# A minibinder at the strand and helix surface of a Pseudomonas DUF2750 protein

The binder covers a varied surface on its target, a DUF2750 domain-containing protein from Pseudomonas. An extended loop offers backbone hydrogen bonds and small residues to pack against. Acidic side chains lie nearby, and a helix adds tryptophan, leucine and lysine.

Target sequence: MQHHPKKISNIVSLSKKERYEYFLRKVTDSMKLWGLFDAGWATLQAENSTIVPLWPEECFAKICATNEWSNLEPQHIDLQSFIDKWIPGLEGDNHLCLIFPTPSDQGMIITAHSLHHDLKRELSQYE

Starting minibinder, 80 residues: NSYSQLLLANVPTGKRKGKLVPLRYLIEADEDGLKSLERAREKVRENVDPSDPEERRAAEETFASLDEIERRVREEIARQ

Predicted starting complex, target first:
């Protein structure tokens, strides 16, 4: 989805919690989410944990493709595939999710289990 | 019951000062993961200076690593 530059700036300026709530709404509405991709999906290491950065829309992932990640491009993941394949894999290996980081502010770090719970709750609002 | 797997691997496709560096990726254990590995091989071939012996040796080590990652992906596909 394309946004006016001012709207992008406003969304990026939201608090970590507000960006997490935005992520849940946009992902469940579009039925896809985004990572940074090249030969695979980019990860981070923090405190001996592997953390997977995820974004609600292509443009927000793109602005984070900097420095060592400058070769990476946004790539979407179908929400159903994320729930059915990624969540069990991330849980099984104890990998964490980093939701909606920006160039100036770290996103919400959350377990795959908790993210799955919140996605299911958000999805139930469309039933 | 592991019908969907993501493999963690270091793949030398990042850039720093014009050189390839390893990035830590999750790789899908399916046909898309195999396509990604082949793209990674293409990138290594495109970025190796054939006149530089050190780069050639690093590329051979990289190909060996990508071959091992591919073996793991194919094993996981066979389990699905």
């Amino acid at each position: 989805m394309q946004h006016h530059p001012k709207k992008i700036s406003n969304i990026v300026s939201l608090s970590k919690k507000e960006r997490y709530e935005y992520f849940l709404r946009k992902v469940t509405d579009s039925m896809k989410l985004w990572g940074l991709f090249d030969a695979g999906w980019a990860t981070l290491q923090a405190e001996n944990s592997t953390i997977v950065p995820l974004w609600p829309e292509e443009c927000f992932a793109k602005i984070c493709a900097t420095n060592e990640w400058s070769n990476l491009e946004p790539q979407h993941i179908d929400l159903q595939s994320f729930i059915d394949k990624w969540i069990p894999g991330l849980e099984g290996d104890n990998h964490l999710c980093l939701i909606f980081p920006t160039p100036s502010d770290q996103g919400m770090i959350i377990t795959a289990h908790s993210l799955h719970h919140d996605l299911k709750r958000e999805l139930s609002q469309y039933e | 019951n592991s019908y969907s797997q993501l493999l963690l691997a270091n793949v030398p496709t990042g850039k720093r000062k014009g050189k390839l560096v390893p990035l830590r990726y999750l790789i899908e254990a399916d046909e898309d993961g195999l396509k990604s590995l082949e793209r990674a091989r293409e990138k290594v071939r495109e970025n190796v200076d054939p006149s530089d012996p050190e780069e050639r040796r690093a590329a051979e080590e990289t190909f060996a690593s990508l071959d091992e990652i591919e073996r793991r992906v194919r094993e996981e596909i066979a389990r699905q």

All structures and binding effects described here are computed, and however plausible, none has been measured.

The binder's second strand pairs with the extended loop, Arg24 bonding backbone to backbone with target Thr43, and Leu26 with target Trp41. Binder Arg16 and Lys43 form salt bridges with target Glu68 and Asp38, respectively, while binder Ser4 and Leu6 rest on the helix.

Each design mutates the baseline, the best binder so far, and is compared with it. The baseline changes only where stated.

## Thr14 and His26

The first design has threonine in place of Gly14 and histidine in place of Leu26. Gly14 grazes target Glu68 and Asn71, while the Leu26 side chain lies against target Thr43 and Val52. The design ranks far lower and has no reliable predicted pose. A polar ring may suit the leucine's site poorly, although either mutation could be responsible.

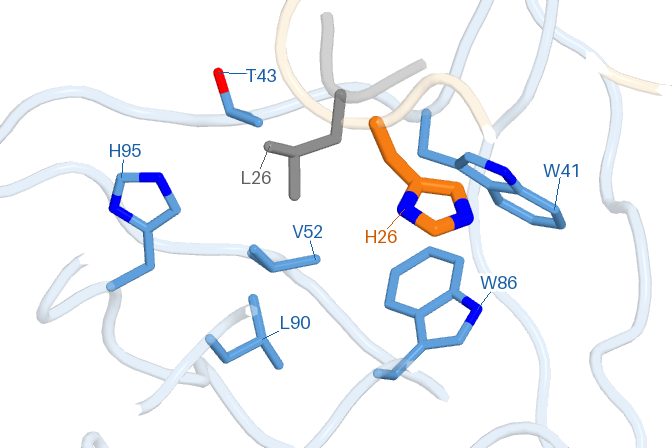
Histidine (orange) in place of Leu26 (gray), overlaid on the baseline pose, with target residues including Trp41, Thr43 and Val52 in blue. In every panel, a dashed line is a polar contact in that particular model; the discussion ignores those that don't recur across predictions.

## His8, Asn13, His14 and Tyr23

Histidine goes in place of both Leu8 and Gly14, asparagine in place of Thr13, and tyrosine in place of Leu23. All four original strand residues touch lightly, Leu23 at target Glu68 and Leu72. The predicted effect is strongly negative. No dependable complex emerges, and such faint original contacts do not explain why.

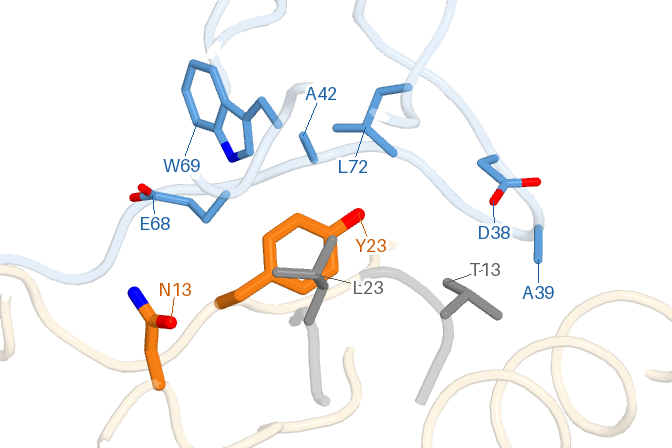
Tyrosine in place of Leu23 and asparagine in place of Thr13, with target Asp38, Glu68 and Leu72.

## Asp4

Aspartate stands in place of Ser4, a loop residue resting on target Lys85. This design is inferior by the score, and its placement is uncertain. Aspartate might pair with lysine, but repulsion from neighboring target Asp84 could offset that attraction.

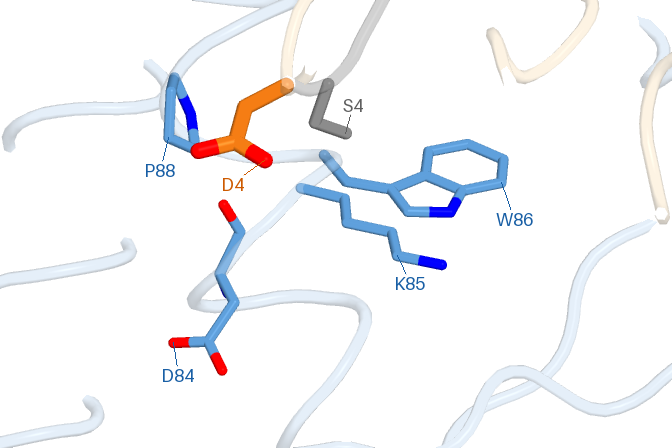
Aspartate in place of Ser4, with target Asp84 and Lys85.

## Ile8 and Tyr26

Here isoleucine is in place of Leu8, which skims target Thr43, Thr50 and His95, and tyrosine is in place of Leu26, which meets target Thr43 and Val52. The pair ranks lower, without a trustworthy pose. Tyrosine may be too bulky here, but its effect is not isolated.

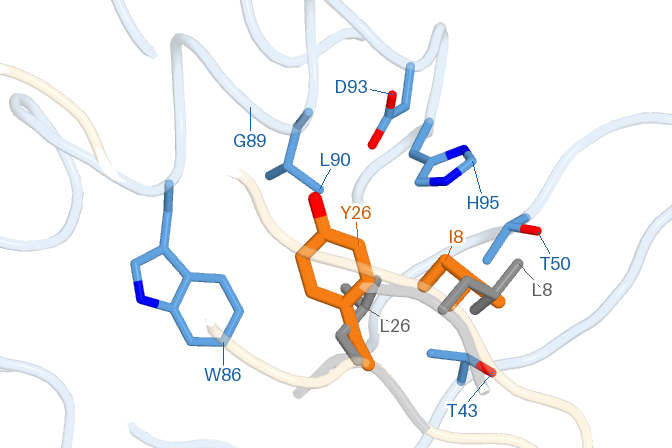
Tyrosine in place of Leu26 and isoleucine in place of Leu8, with target Thr43, Trp86 and His95.

## Tyr6, Glu23, Ala27 and Leu43

This design puts tyrosine in place of Leu6, glutamate in place of Leu23, alanine in place of Ile27 and leucine in place of Lys43. Leu6 sits against target Trp86 and Leu90, Lys43 pairs with target Asp38, and the others make marginal contact. The result is far inferior by the score. Its geometry is unresolved, but losing a salt bridge and nonpolar strand surface together is probably costly.

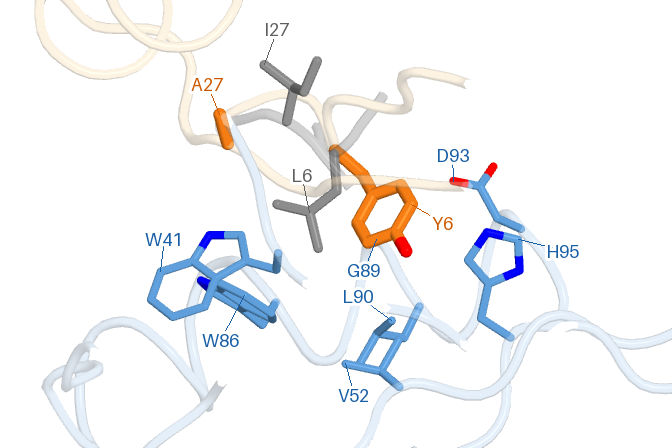
Tyrosine in place of Leu6 and alanine in place of Ile27, with target Trp41, Trp86 and Leu90.

## Gly4 and Ser24

Glycine comes in place of Ser4, beside target Lys85, and serine in place of Arg24, which bonds to target Thr43 and leans on Gln45. The predicted effect is large and negative, with no clear docking arrangement. A looser loop or reduced strand packing could contribute.

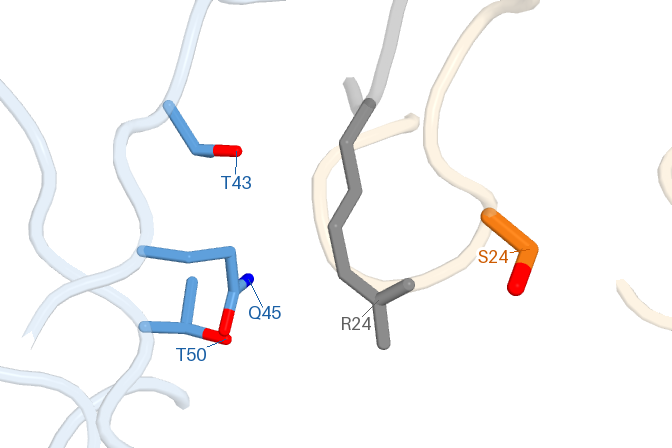
Serine in place of Arg24, overlaid on the baseline pose beside target Thr43 and Gln45.

## Pro8, Ile21, Ser24 and Phe25

The mutations are proline in place of Leu8, isoleucine in place of Val21, serine in place of Arg24 and phenylalanine in place of Tyr25. Leu8 and Val21 make little or no contact. Arg24 pairs with target Thr43, while Tyr25 covers target Ala39 through Ala42 and hydrogen-bonds to Asp38. The design ranks far lower and cannot be placed reliably. Proline, lacking a backbone NH, may disrupt the binder's first strand.

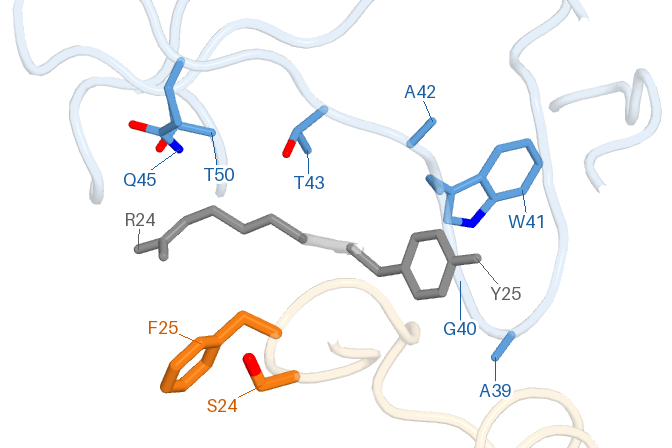
Phenylalanine in place of Tyr25 and serine in place of Arg24, overlaid on the baseline pose along target Ala39 through Thr43.

## Gln15 and Gln28

Glutamine appears in place of both Lys15, which brushes target Glu68, and Glu28, which brushes target Trp41 and Trp86. The predicted effect is negative. The pose is uncertain, though neutralizing Lys15 might reduce attraction to the target's glutamate.

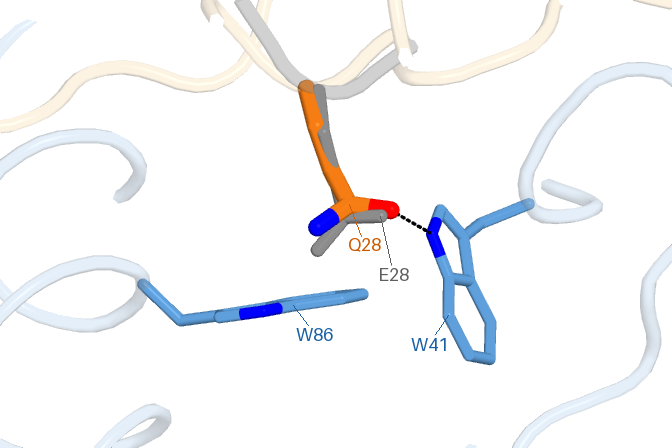
Glutamine in place of Glu28, with target Trp41 and Trp86.

## Pro8, Trp22, Phe25 and Asn51

Proline in place of Leu8 and phenylalanine in place of Tyr25 now accompany tryptophan in place of Pro22 and asparagine in place of Ser51. Of the original residues, only Tyr25 engages the target substantially, along the extended loop. This combination ranks lower and yields no convincing complex. Proline within the first strand is again a suspect.

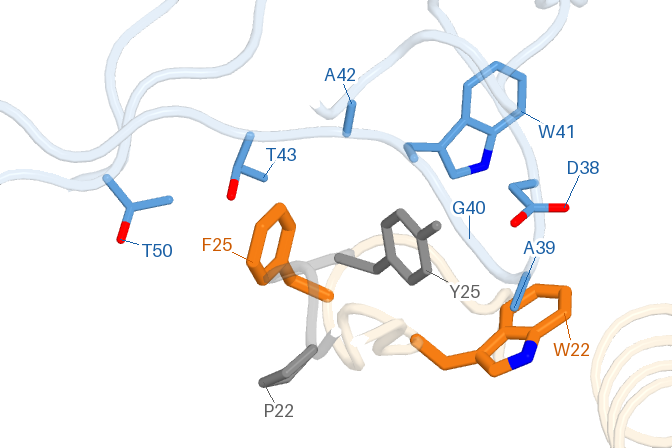
Phenylalanine in place of Tyr25 and tryptophan in place of Pro22, overlaid on the baseline pose along target Asp38 through Thr43.

## Phe25

Alone, phenylalanine in place of Tyr25 removes the hydroxyl from a residue that hydrogen-bonds to target Asp38. The design ranks higher and becomes the baseline.

The ring still covers target Ala39 through Ala42 and also reaches Leu72. Binder Leu23 settles against target Trp69 and Leu72, and binder Lys15 gains a backbone hydrogen bond with target Glu68. Nonpolar packing seems to outweigh the lost bond, perhaps because burying a hydroxyl means stripping away its water. The earlier designs containing Phe25 therefore probably suffer from their other mutations.

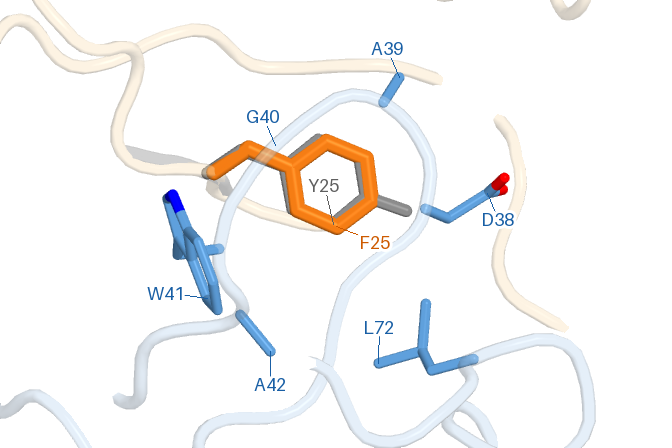
Phenylalanine in place of Tyr25, with target Asp38 through Ala42 and Leu72.

## His15, Ile23, Ile36 and Trp39

Histidine is in place of Lys15, isoleucine in place of both Leu23 and Ser36, and tryptophan in place of Arg39. Lys15 bonds to target Glu68, and Leu23 contacts target Glu68, Trp69 and Leu72. On the binder's helix, Ser36 grazes the extended loop and Arg39 forms a salt bridge with target Asp38. By the score, this design is far inferior. No reliable pose shows why, but tryptophan cannot keep the salt bridge and may crowd the loop.

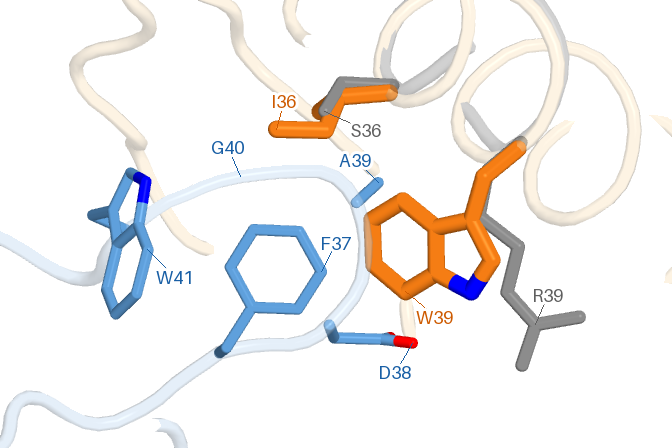
Tryptophan in place of Arg39 and isoleucine in place of Ser36, overlaid on the baseline pose near target Phe37 through Trp41.

## Val5 and Leu22

Valine goes in place of Gln5, a loop residue lying against target Lys85, and leucine in place of Pro22, which has no persistent target contact. The predicted effect is strongly positive, and both mutations enter the baseline.

Neither new residue holds a target contact, and hydrogen bonds from binder Thr13 to target Asp38 and binder Lys15 to target Glu68 disappear. Contacts thus do not explain the gain. Replacing proline may regularize the second strand, but the two mutations are not tested separately.

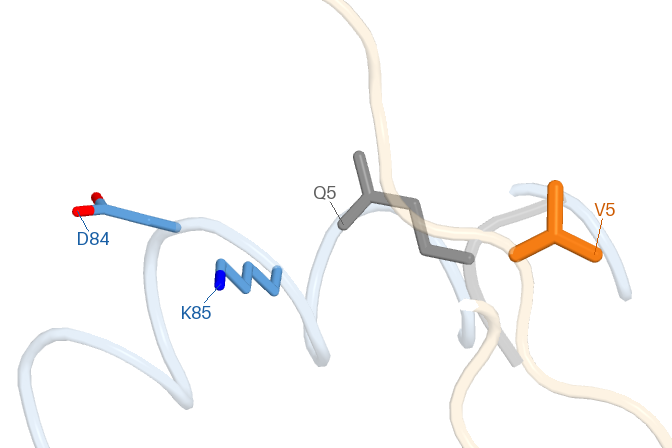
Valine in place of Gln5, with target Asp84 and Lys85.

## Leu10, Val13, Gly17 and Pro29

The first strand receives leucine in place of Asn10 and valine in place of Thr13, and the loops receive glycine in place of Lys17 and proline in place of Ala29. None of the old residues consistently touches the target. Superior by the score, this design becomes the baseline.

Of the four, only Val13 reaches the target, lightly, at Glu68. Elsewhere, binder Ser2 takes over from Tyr3 against target Pro88, and Tyr3 gains a backbone bond with target Lys85 and packing against Trp86. Binder Leu6 leaves target Trp86, and binder Phe25 leaves target Ala42. The benefit may arise indirectly, through the binder's conformation.

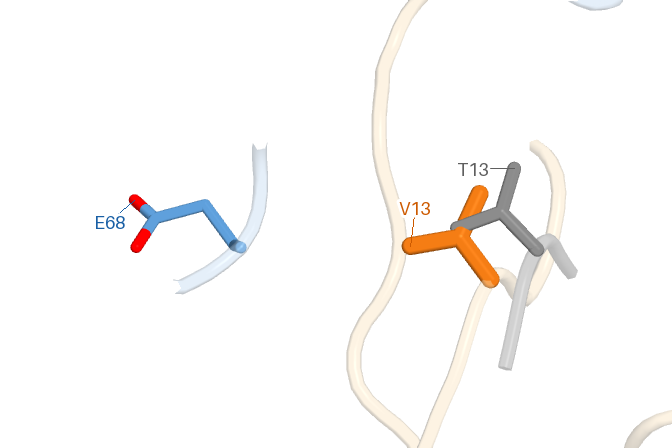
Valine in place of Thr13, with target Glu68.

## Ser27

Serine stands in place of Ile27, a second-strand residue that only skims target Ala39 and Gly40. The design ranks far lower, and its position on the target is unclear. Isoleucine, nonpolar and well suited to strands, may support the binder's own fold in a way serine cannot.

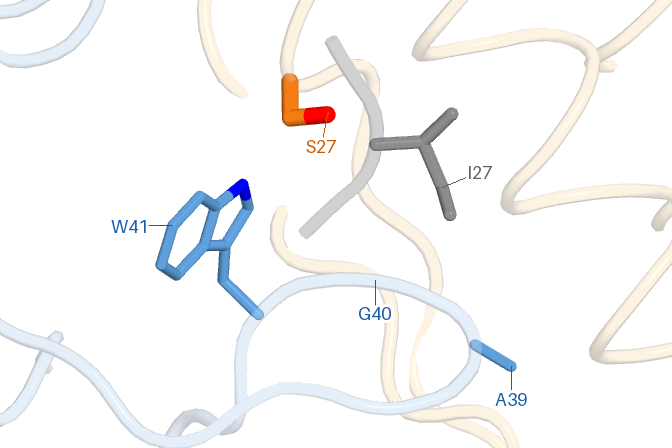
Serine in place of Ile27, overlaid on the baseline pose beside target Ala39, Gly40 and Trp41.

## Lys5, Asn16, Arg21 and Ser24

This design has lysine in place of Val5, asparagine in place of Arg16, arginine in place of Val21 and serine in place of Arg24. The valines make glancing contacts, Arg16 pairs with target Glu68, and Arg24 engages target Thr43 and Gln45. The predicted effect is negative.

Ser24 keeps the backbone pairing and adds hydrogen bonds to target Thr43 and Gln45, while Arg21 bonds to the backbone of target Glu68. However, Asn16 loses the salt bridge, and binder Leu23 leaves target Leu72. Those losses may outweigh new hydrogen bonds, which must compete with water.

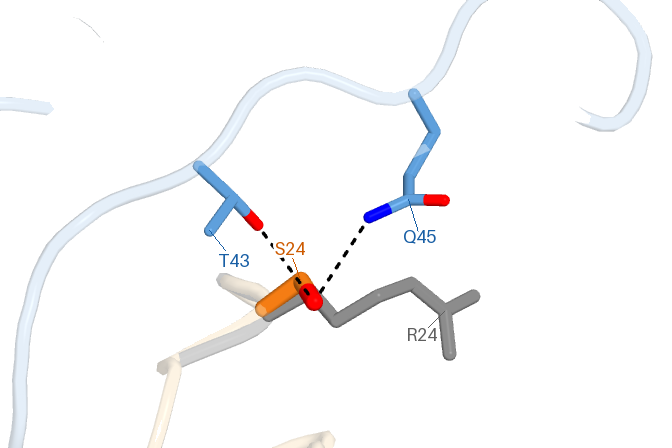
Serine in place of Arg24, with target Thr43 and Gln45.

## Lys16, Glu26, Val27 and Arg43

Lysine comes in place of Arg16, glutamate in place of Leu26, valine in place of Ile27 and arginine in place of Lys43. Arg16 and Lys43 supply salt bridges, Ile27 touches lightly, and Leu26 now nestles against target Trp41 and Trp86. The design is far inferior by the score and lacks a credible pose. Three mutations are conservative, so suspicion falls on the charge introduced beside the tryptophans.

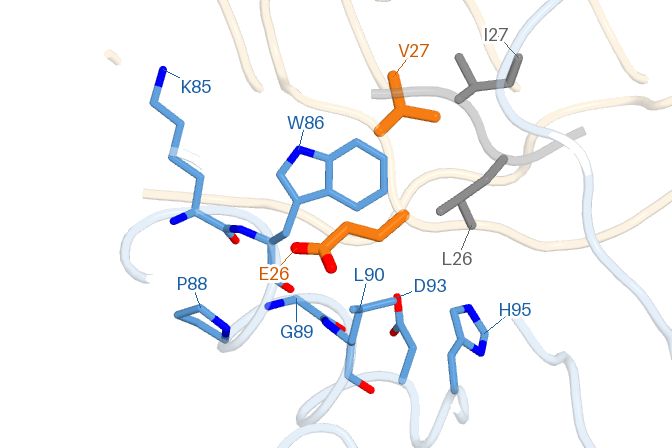
Glutamate in place of Leu26 and valine in place of Ile27, overlaid on the baseline pose with target Trp86, Leu90 and Asp93.

## Leu25

Leucine is in place of Phe25, whose ring spans target Asp38 through Trp41 and Leu72. This design ranks lower. Leucine retains target Ala39 through Trp41 but misses Asp38 and Leu72. Binder Arg16 also loses its salt bridge, though the first strand gains contacts with target Asn67 and Asn71. A broad, nonpolar ring seems to fit better than either leucine or the more polar tyrosine.

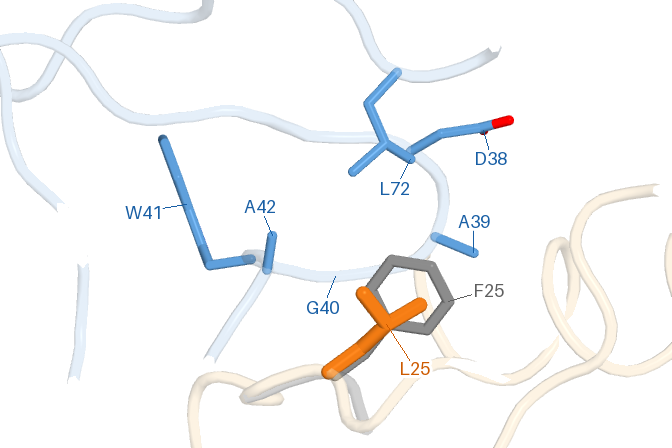
Leucine in place of Phe25, with target Asp38 through Ala42 and Leu72.

## His5, Arg6, Leu16 and Asp26

Histidine goes in place of Val5, arginine in place of Leu6, leucine in place of Arg16 and aspartate in place of Leu26. Val5 grazes target Asp93, Leu6 covers target Gly89 and Leu90, Arg16 pairs with target Glu68, and Leu26 meets target Trp41 and Trp86. The predicted effect is strongly negative, leaving no dependable complex. Charging two nonpolar contacts while removing a salt bridge is a plausible cause.

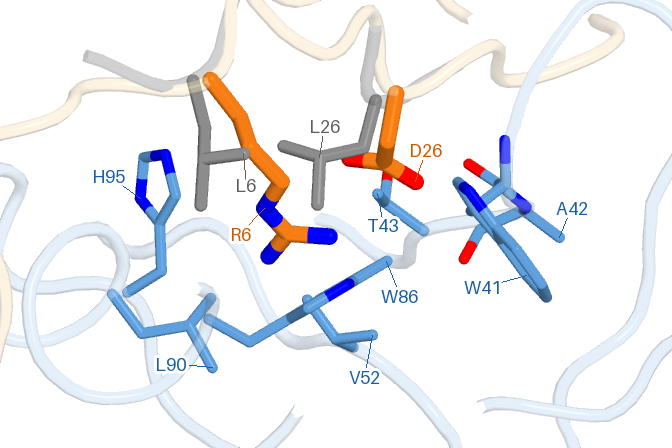
Arginine in place of Leu6 and aspartate in place of Leu26, overlaid on the baseline pose with target Trp41, Trp86 and Leu90.

## What the target asks of a binder

The best design carries Val5, Leu10, Val13, Gly17, Leu22, Phe25 and Pro29. It ranks far higher than the start, and its interface is predicted with confidence.

Final sequence: NSYSVLLLALVPVGKRGGKLVLLRFLIEPDEDGLKSLERAREKVRENVDPSDPEERRAAEETFASLDEIERRVREEIARQ

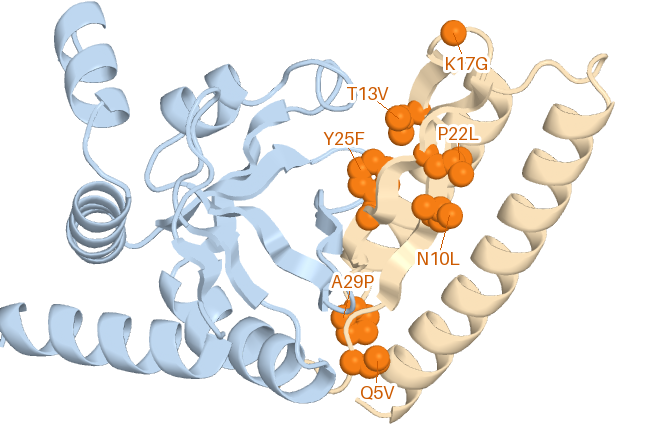
The final complex, with the target pale blue, the binder pale orange and side chains that differ from the start as orange spheres.

The predictions favor a binder strand whose backbone pairs with target Thr43 and Trp41 through positions 24 and 26. Between them, phenylalanine is preferred over tyrosine or leucine for covering the target's loop and Leu72. Binder leucines supply further packing: Leu23 against target Trp69 and Leu72, Leu26 against target Trp41 and Trp86, and Leu6 against target Gly89 and Leu90.

Around this center, the favored design meets target Asp38 with the positive charges of Arg39 and Lys43, and target Glu68 with Arg16. Binder Tyr3 rests on the target's helix, and binder Glu28 hydrogen-bonds to target Trp41.

The predictions disfavor aspartate at binder position 4 and serine in place of Ile27. Less certainly, because the evidence comes from combined mutations, they also disfavor polar or charged residues at position 26, proline within the strands, and removal of the salt bridges.